Mutating a minibinder against FliJ

The target is the flagellar protein FliJ from Nitrospirota.

Target sequence: MKLDAVRRYRAQVEDLLRMDLLHARQNLQDAESAYQALDEQARMTAERYVAKASSGIVLEEFLEWQVTCDAEAVLLTQAWQAECRCREEWHQKQQELQLAMQERRTLDRLAERLRQQQRVIQYRAEQSQMDESARRTSGISRSHNS

Starting binder sequence: MSKKEQQIENLEMVAEVYKEQGKEEKAEDLLEIIEAAKKSSPKEAKEIAQRKIDEIESKFGFVLDPGIINLKAMVKVL

Predicted complex (target, then binder):
């Protein structure tokens, strides 16, 4: 397999990882926003209850409030766990992309060294052809007599 | 009825509900605070409630729990 084919394959892998990272970042942002919205709701729920409790609250009102608090607490926990999963995925994709970029750069450096080596070889071959042509043009009779 | 007495009655109601729901550890924790607050001045009772809130929130952050929220009501009123 030629180096250019491997380099093209690695560039494709890097491009796919960039897309995966963009999706992971958006998923993390969505999960952060969802958690923040639920956290704000829970804090407002708590503030409303504090205001009611400050003036007294009867058992029926407390039990209704407890149902609300329990439901909101479950949603908060679920949203926090979802955010944590998204953050782990985003971190993982960052690491995968960094490794893929380093691998591509290594191949690019190798390709440049090989191009320079090929240029030297070509330059030497062209110089040898010029020397051979000059020798034939001017020296054919000299090599026969001298 | 004093502000402290009203808040203690609210907390006693919460502790009783926890017991009925089988949440014995929460009920016992709250009753301990209630008994300390009964023996205390309103200022001391406020400090007791605040210390418990701080203890919980230092470990877990904001918690949407009726016991903690009622302790916050006590702090606000006293």
């Amino acid at each position: 397999m030629k180096l250019d084919a491997v380099r093209r394959y690695r560039a494709q892998v890097e491009d796919l990882l960039r897309m995966d990272l963009l999706h992971a970042r958006q998923n993390l942002q969505d999960a952060e926003s969802a958690y923040q919205a639920l956290d704000e709701q829970a804090r407002m729920t708590a503030e409303r209850y504090v205001a009611k409790a400050s003036s007294g609250i009867v058992l029926e009102e407390f039990l209704e409030w407890q149902v609300t608090c329990d439901a909101e607490a479950v949603l908060l926990t679920q949203a926090w766990q979802a955010e944590c999963r998204c953050r782990e995925e985003w971190h993982q994709k960052q690491q995968e992309l960094q490794l893929a970029m380093q691998e591509r750069r290594t191949l690019d450096r190798l390709a440049e060294r090989l191009r320079q080596q090929q240029r030297v070889i070509q330059y030497r071959a062209e110089q040898s052809q010029m020397d051979e042509s000059a020798r034939r043009t001017s020296g054919i009779s000299r090599s026969h007599n001298s | 009825m004093s502000k402290k007495e009203q808040q203690i009655e609210n907390l006693e109601m919460v502790a009783e509900v926890y017991k009925e729901q089988g949440k014995e550890e929460k009920a016992e924790d709250l009753l301990e605070i209630i008994e300390a607050a009964k023996k205390s001045s309103p200022k001391e009772a406020k400090e007791i409630a605040q210390r418990k809130i701080d203890e919980i929130e230092s470990k877990f952050g904001f918690v949407l729990d009726p016991g903690i929220i009622n302790l916050k009501a006590m702090v606000k009123v006293l």

Every structure and binding outcome here is a prediction from a modeled interface, not a measurement.

Q: Does the binder mutation L64N damage binding to FliJ?

A: It does; predicted binding suffers, and the starting design remains the incumbent. Leu64 sits in a binder loop and rests against target Ala42, Cys69 and Glu72. Asparagine is probably too polar to replace it, though the variant cannot be placed reliably enough to read its contacts.

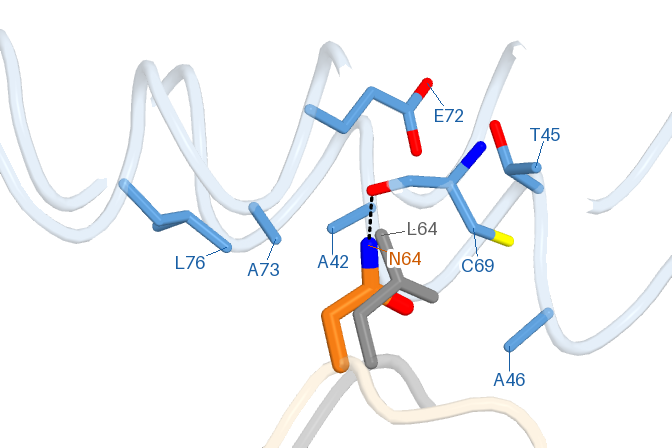
L64N near target Ala42, Cys69 and Glu72, with the old side chain gray, the new one orange and target residues blue. Dashes in these pictures mark polar contacts in a single prediction; the text counts only contacts that most of the models share.

Q: How would binding shift if the binder took on Q7R and L64V?

A: It would likely weaken. Gln7, in the binder's first helix, hydrogen-bonds to the backbone of target Ala53. Arginine is longer and charged, while valine at 64 stays hydrophobic but loses reach. The new placement is uncertain, and either mutation could be responsible.

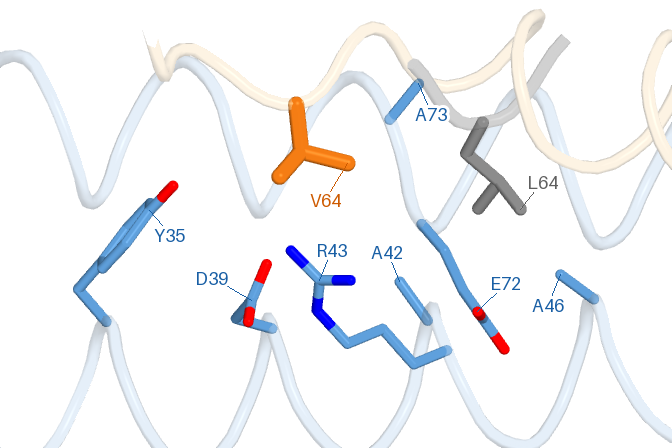
L64V laid onto the incumbent's pose, near target Ala42, Ala46 and Glu72.

Q: We need a binder at least as good as the incumbent. Does the variant with Q7L and Q21L clear that bar?

A: No, it is predicted to fall short. Both glutamines make hydrogen bonds from the first helix, Gln7 to target Ala53 and Gln21 to target Gln66. Leucine side chains can make neither, a plausible cost, although no dependable complex emerges to confirm it.

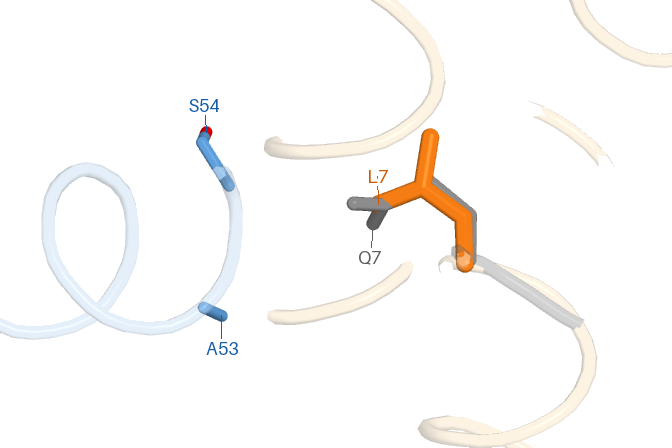
Q7L laid onto the incumbent's pose, near target Ala53 and Ser54.

Q: What do Q6H, F62D and A73M together do to affinity?

A: Predicted affinity drops sharply, and the binder's position becomes unclear. In the incumbent, Gln6 grazes target Gly56, loop residue Phe62 lies against target Ala42, Arg43 and Ala46, and Ala73 in the fourth helix meets target Val50. Trading a ring for a short acid looks costly, but methionine could also crowd Val50.

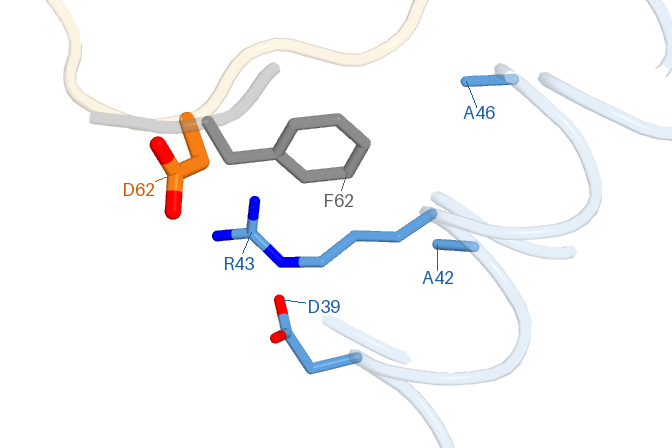
F62D laid onto the incumbent's pose, near target Asp39, Ala42, Arg43 and Ala46.

Q: Does F62V on its own harm binding?

A: It does; modeled binding weakens, with no well-defined complex. Target Ala42 and Ala46 have tiny side chains, leaving room for the binder's ring. Valine is hydrophobic too, but presumably too small to cover them.

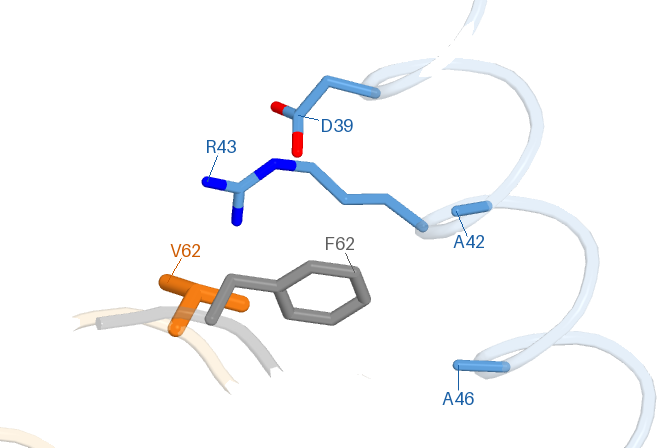
F62V near target Ala42, Arg43 and Ala46.

Q: How would binding respond to F62N?

A: It would probably weaken. Asparagine offers a small polar amide where the ring covered the target's alanines. Its contacts are unresolved, but together with valine it suggests that this spot needs nonpolar bulk.

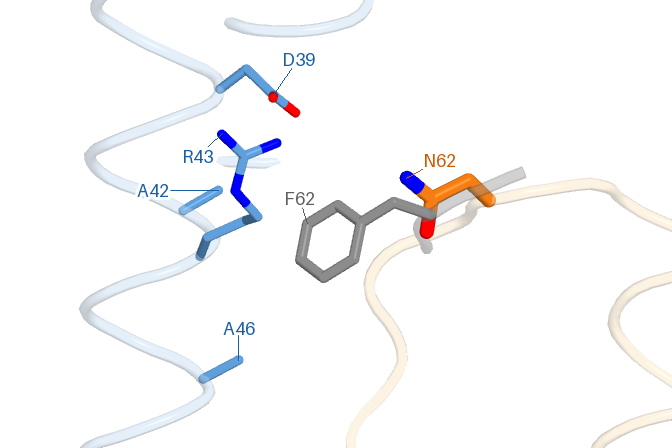
F62N beside target Asp39, Ala42, Arg43 and Ala46.

Q: Is a binder with V14I, V17Y and F62Y at least as good as the incumbent?

A: No, it is predicted to fall far short. Both first-helix valines touch the target's own Phe62, and Val17 also reaches target Leu63. Larger residues may crowd that patch, or the hydroxyl added to binder Phe62 may fit poorly. Without a trustworthy structure, we cannot say which.

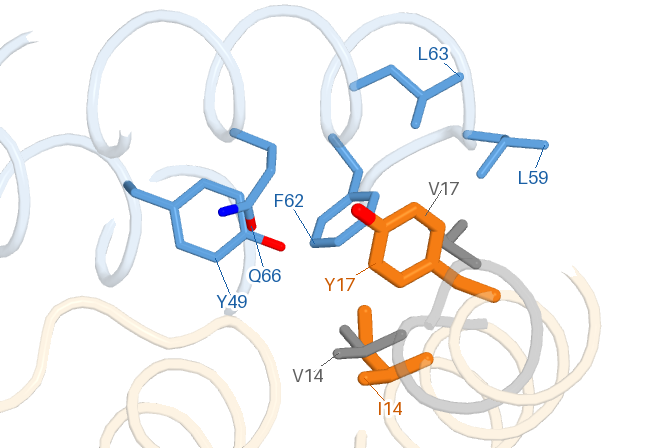
V17Y and V14I near target Leu59, Phe62, Leu63 and Gln66.

Q: What is the effect of N10A, Y18N and L64F on affinity?

A: Computed affinity falls steeply, leaving the binding arrangement in doubt. Alanine cannot keep the hydrogen bond from binder Asn10 to the backbone of target Ala53, and phenylalanine may overfill the space Leu64 occupies. Binder Tyr18 only brushes target Gln66, but it cannot be excluded as a cause.

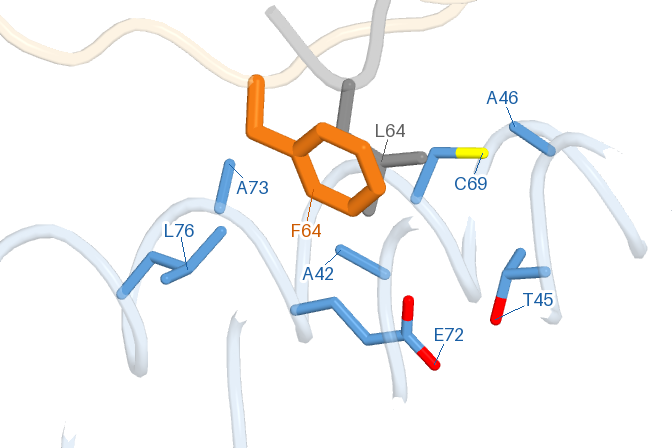
L64F near target Ala42, Cys69 and Glu72.

Q: Do V17R, F62H and K72R damage binding?

A: They do; predicted binding declines, and the new contacts are uncertain. Arginine at 17 brings charge toward target Phe62 and Leu63, while histidine makes the loop's ring smaller and more polar. Either seems a likelier cause than the conservative swap at binder Lys72, which just skims target Val50.

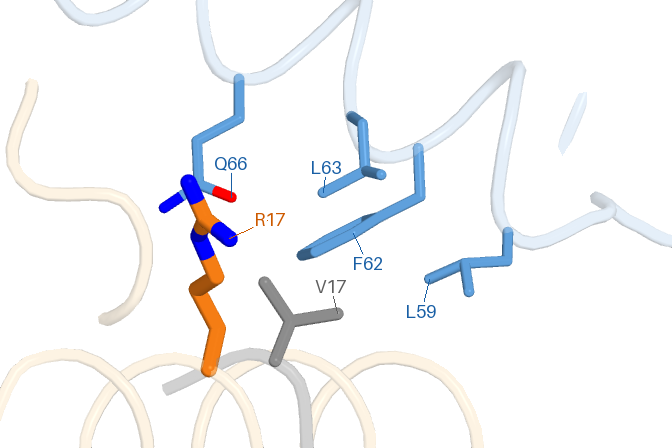
V17R near target Leu59, Phe62, Leu63 and Gln66.

Q: How would binding shift with Q21F, L64Q and K76E?

A: It would likely weaken a great deal. The mutations remove the amide that bonds to target Gln66, make the loop's leucine polar, and reverse the charge of binder Lys76, which leans on target Val50. No convincing complex forms to help apportion the loss.

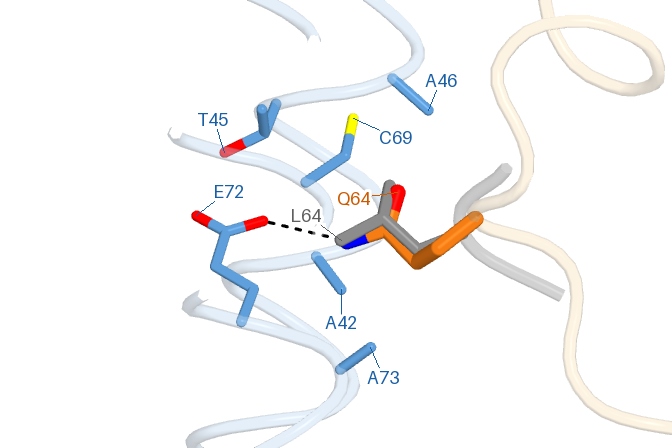
L64Q near target Ala42, Cys69 and Glu72.

Q: Does the Q6I variant at least match the incumbent?

A: Yes, and it surpasses it in prediction, becoming the new incumbent. Where Gln6 grazed target Gly56, Ile6 lightly touches Ser54, Ser55 and Gly56. Binder Asn10 also gains a hydrogen bond to the backbone of target Ile57. Isoleucine may help seat the first helix against this target loop.

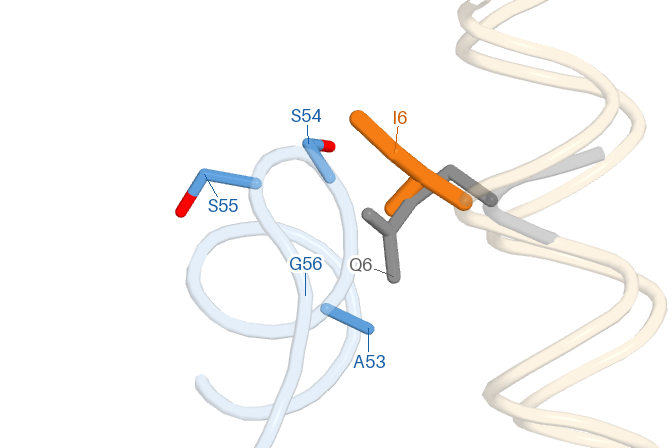
Q6I near target Ala53, Ser54, Ser55 and Gly56.

Q: What does Q21L alone do to the new incumbent's affinity?

A: Predicted affinity decreases greatly, and the binder no longer settles into a reliable position. Leucine is close to glutamine in size but cannot hydrogen-bond to target Gln66. With the mutation isolated, we can infer that this polar contact matters.

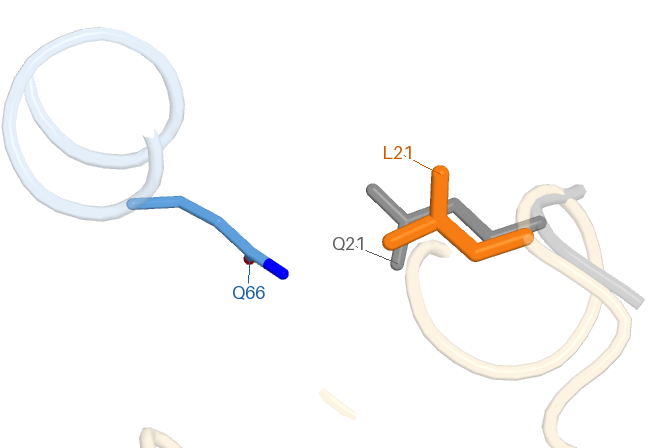
Q21L beside target Gln66.

Q: Do F60Y and P66M hurt binding?

A: They don't; predicted binding improves, and both join the incumbent. Pro66, in the binder's fourth helix, contacts target Phe62, Trp65 and Gln66. Met66 keeps these and extends to Tyr49 and Cys69, plausibly because its flexible, nonpolar chain fits among the aromatic rings. Position 60, in the third helix, has no lasting target contact before or after, though it could contribute indirectly.

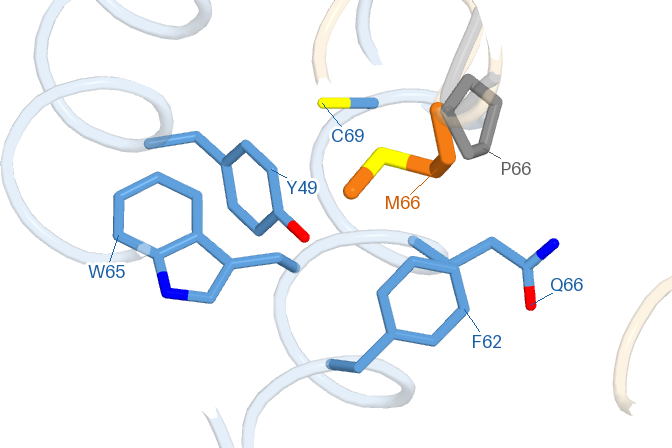
P66M among target Tyr49, Phe62, Trp65, Gln66 and Cys69.

Q: How would binding change if the binder took on N10W and L64K?

A: It would likely become much weaker. Trp10 hydrogen-bonds to target Tyr49 and lies against Tyr49, Ala53 and Ile57, but gives up asparagine's bonds to the target backbone. Lys64 leaves target Ala42, Ala46, Cys69 and Glu72 for a salt bridge with Asp39 and contact with Leu76.

Elsewhere, binder Gln7 loses its bond to target Ala53, Val17 loses target Leu63, and binder Phe62 loses target Ala42 while gaining Tyr35. These and other new contacts apparently do not repay the disturbed fit.

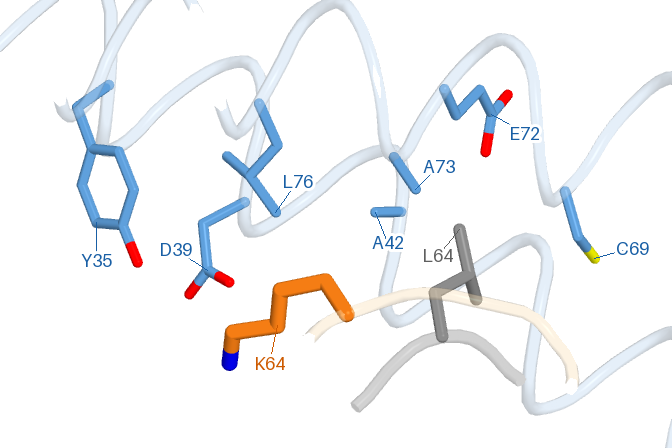
L64K near target Asp39, Ala42, Cys69, Glu72 and Leu76.

Q: Does a variant carrying K4L, I56V and I69L hold its own against the incumbent?

A: Yes, it is predicted to bind better, and all three mutations carry forward. In the fourth helix, Leu69 keeps isoleucine's contacts with target Ala46 and Tyr49 and adds Val50, while binder Ala73 gains target Ala53. Leucine's different branching may suit this surface. Binder positions 4 and 56 make no persistent target contact, but their share of the gain is untested.

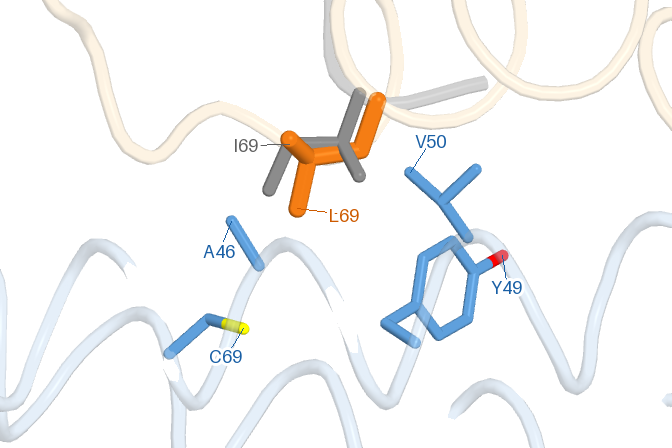
I69L near target Ala46, Tyr49 and Val50.

Q: How do M13V, F62N and M66P affect affinity?

A: Modeled affinity falls substantially. Binder Met13 lies against target Leu59 and Phe62, whereas Val13 only grazes Leu59. Asn62 merely skims target Asp39 and Arg43, leaving the alanines, and Pro66 loses target Tyr49, Trp65 and Cys69. Each mutation strips away nonpolar contact, so the loss may be shared.

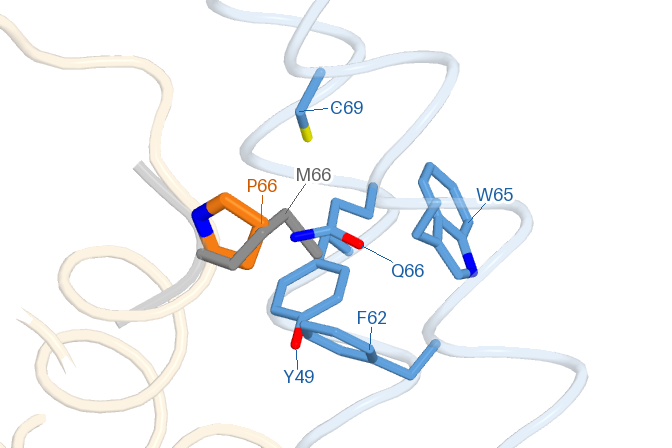
M66P near target Tyr49, Phe62, Trp65, Gln66 and Cys69.

Q: Does E9A damage binding?

A: It doesn't; predicted binding is about the same, and the incumbent stays. Neither Glu9 nor Ala9 in the binder's first helix keeps contact with the target, which probably explains the indifference.

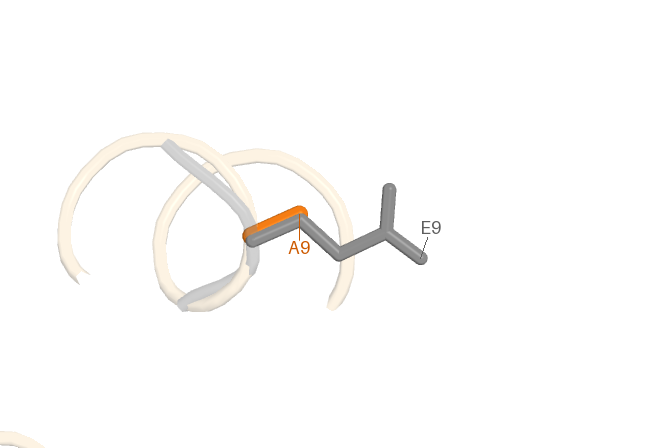
E9A, with no target residue close enough to be drawn.

The best design overall carries K4L, Q6I, I56V, F60Y, P66M and I69L. It is predicted to bind far better than the start, with a confidently modeled interface.

Final binder sequence: MSKLEIQIENLEMVAEVYKEQGKEEKAEDLLEIIEAAKKSSPKEAKEIAQRKIDEVESKYGFVLDMGILNLKAMVKVL

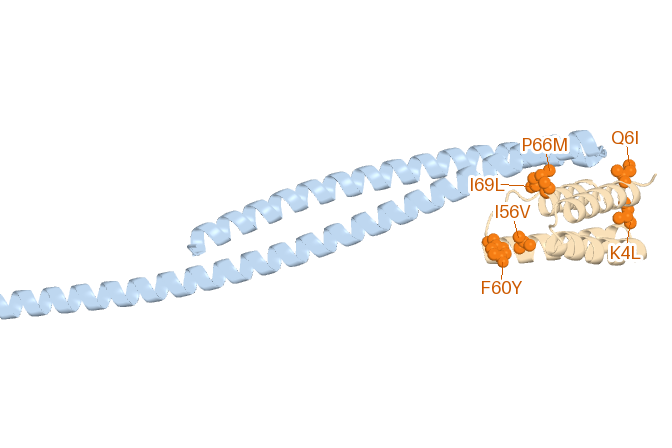
The final complex, with the target pale blue, the binder pale orange and side chains that differ from the start as orange spheres.

What, then, does FliJ want? The predictions favor well-fitted nonpolar side chains. In the binder's loop, that means Phe62 over target Ala42, Arg43 and Ala46, and Leu64 against target Ala42, Ala46, Cys69 and Glu72. In the fourth helix, Met66 reaches the target's aromatic rings, Leu69 and Ala73 meet target Val50, and Val77 touches target Ser54. In the first helix, Met13, Val14 and Val17 cover target Phe62, with Ile6 lightly placed near target Gly56.

The favored design also has amides for hydrogen bonding: binder Gln7 and Asn10 to the target backbone around Ala53, Gln21 to target Gln66, and Asn70 to target Tyr49.

The predictions argue most directly against shrinking binder Phe62, making Leu64 polar, or replacing Gln21 with leucine. Added bulk or charge at binder positions 10, 17 and 64 also looks unfavorable, though that evidence comes only from combined mutations.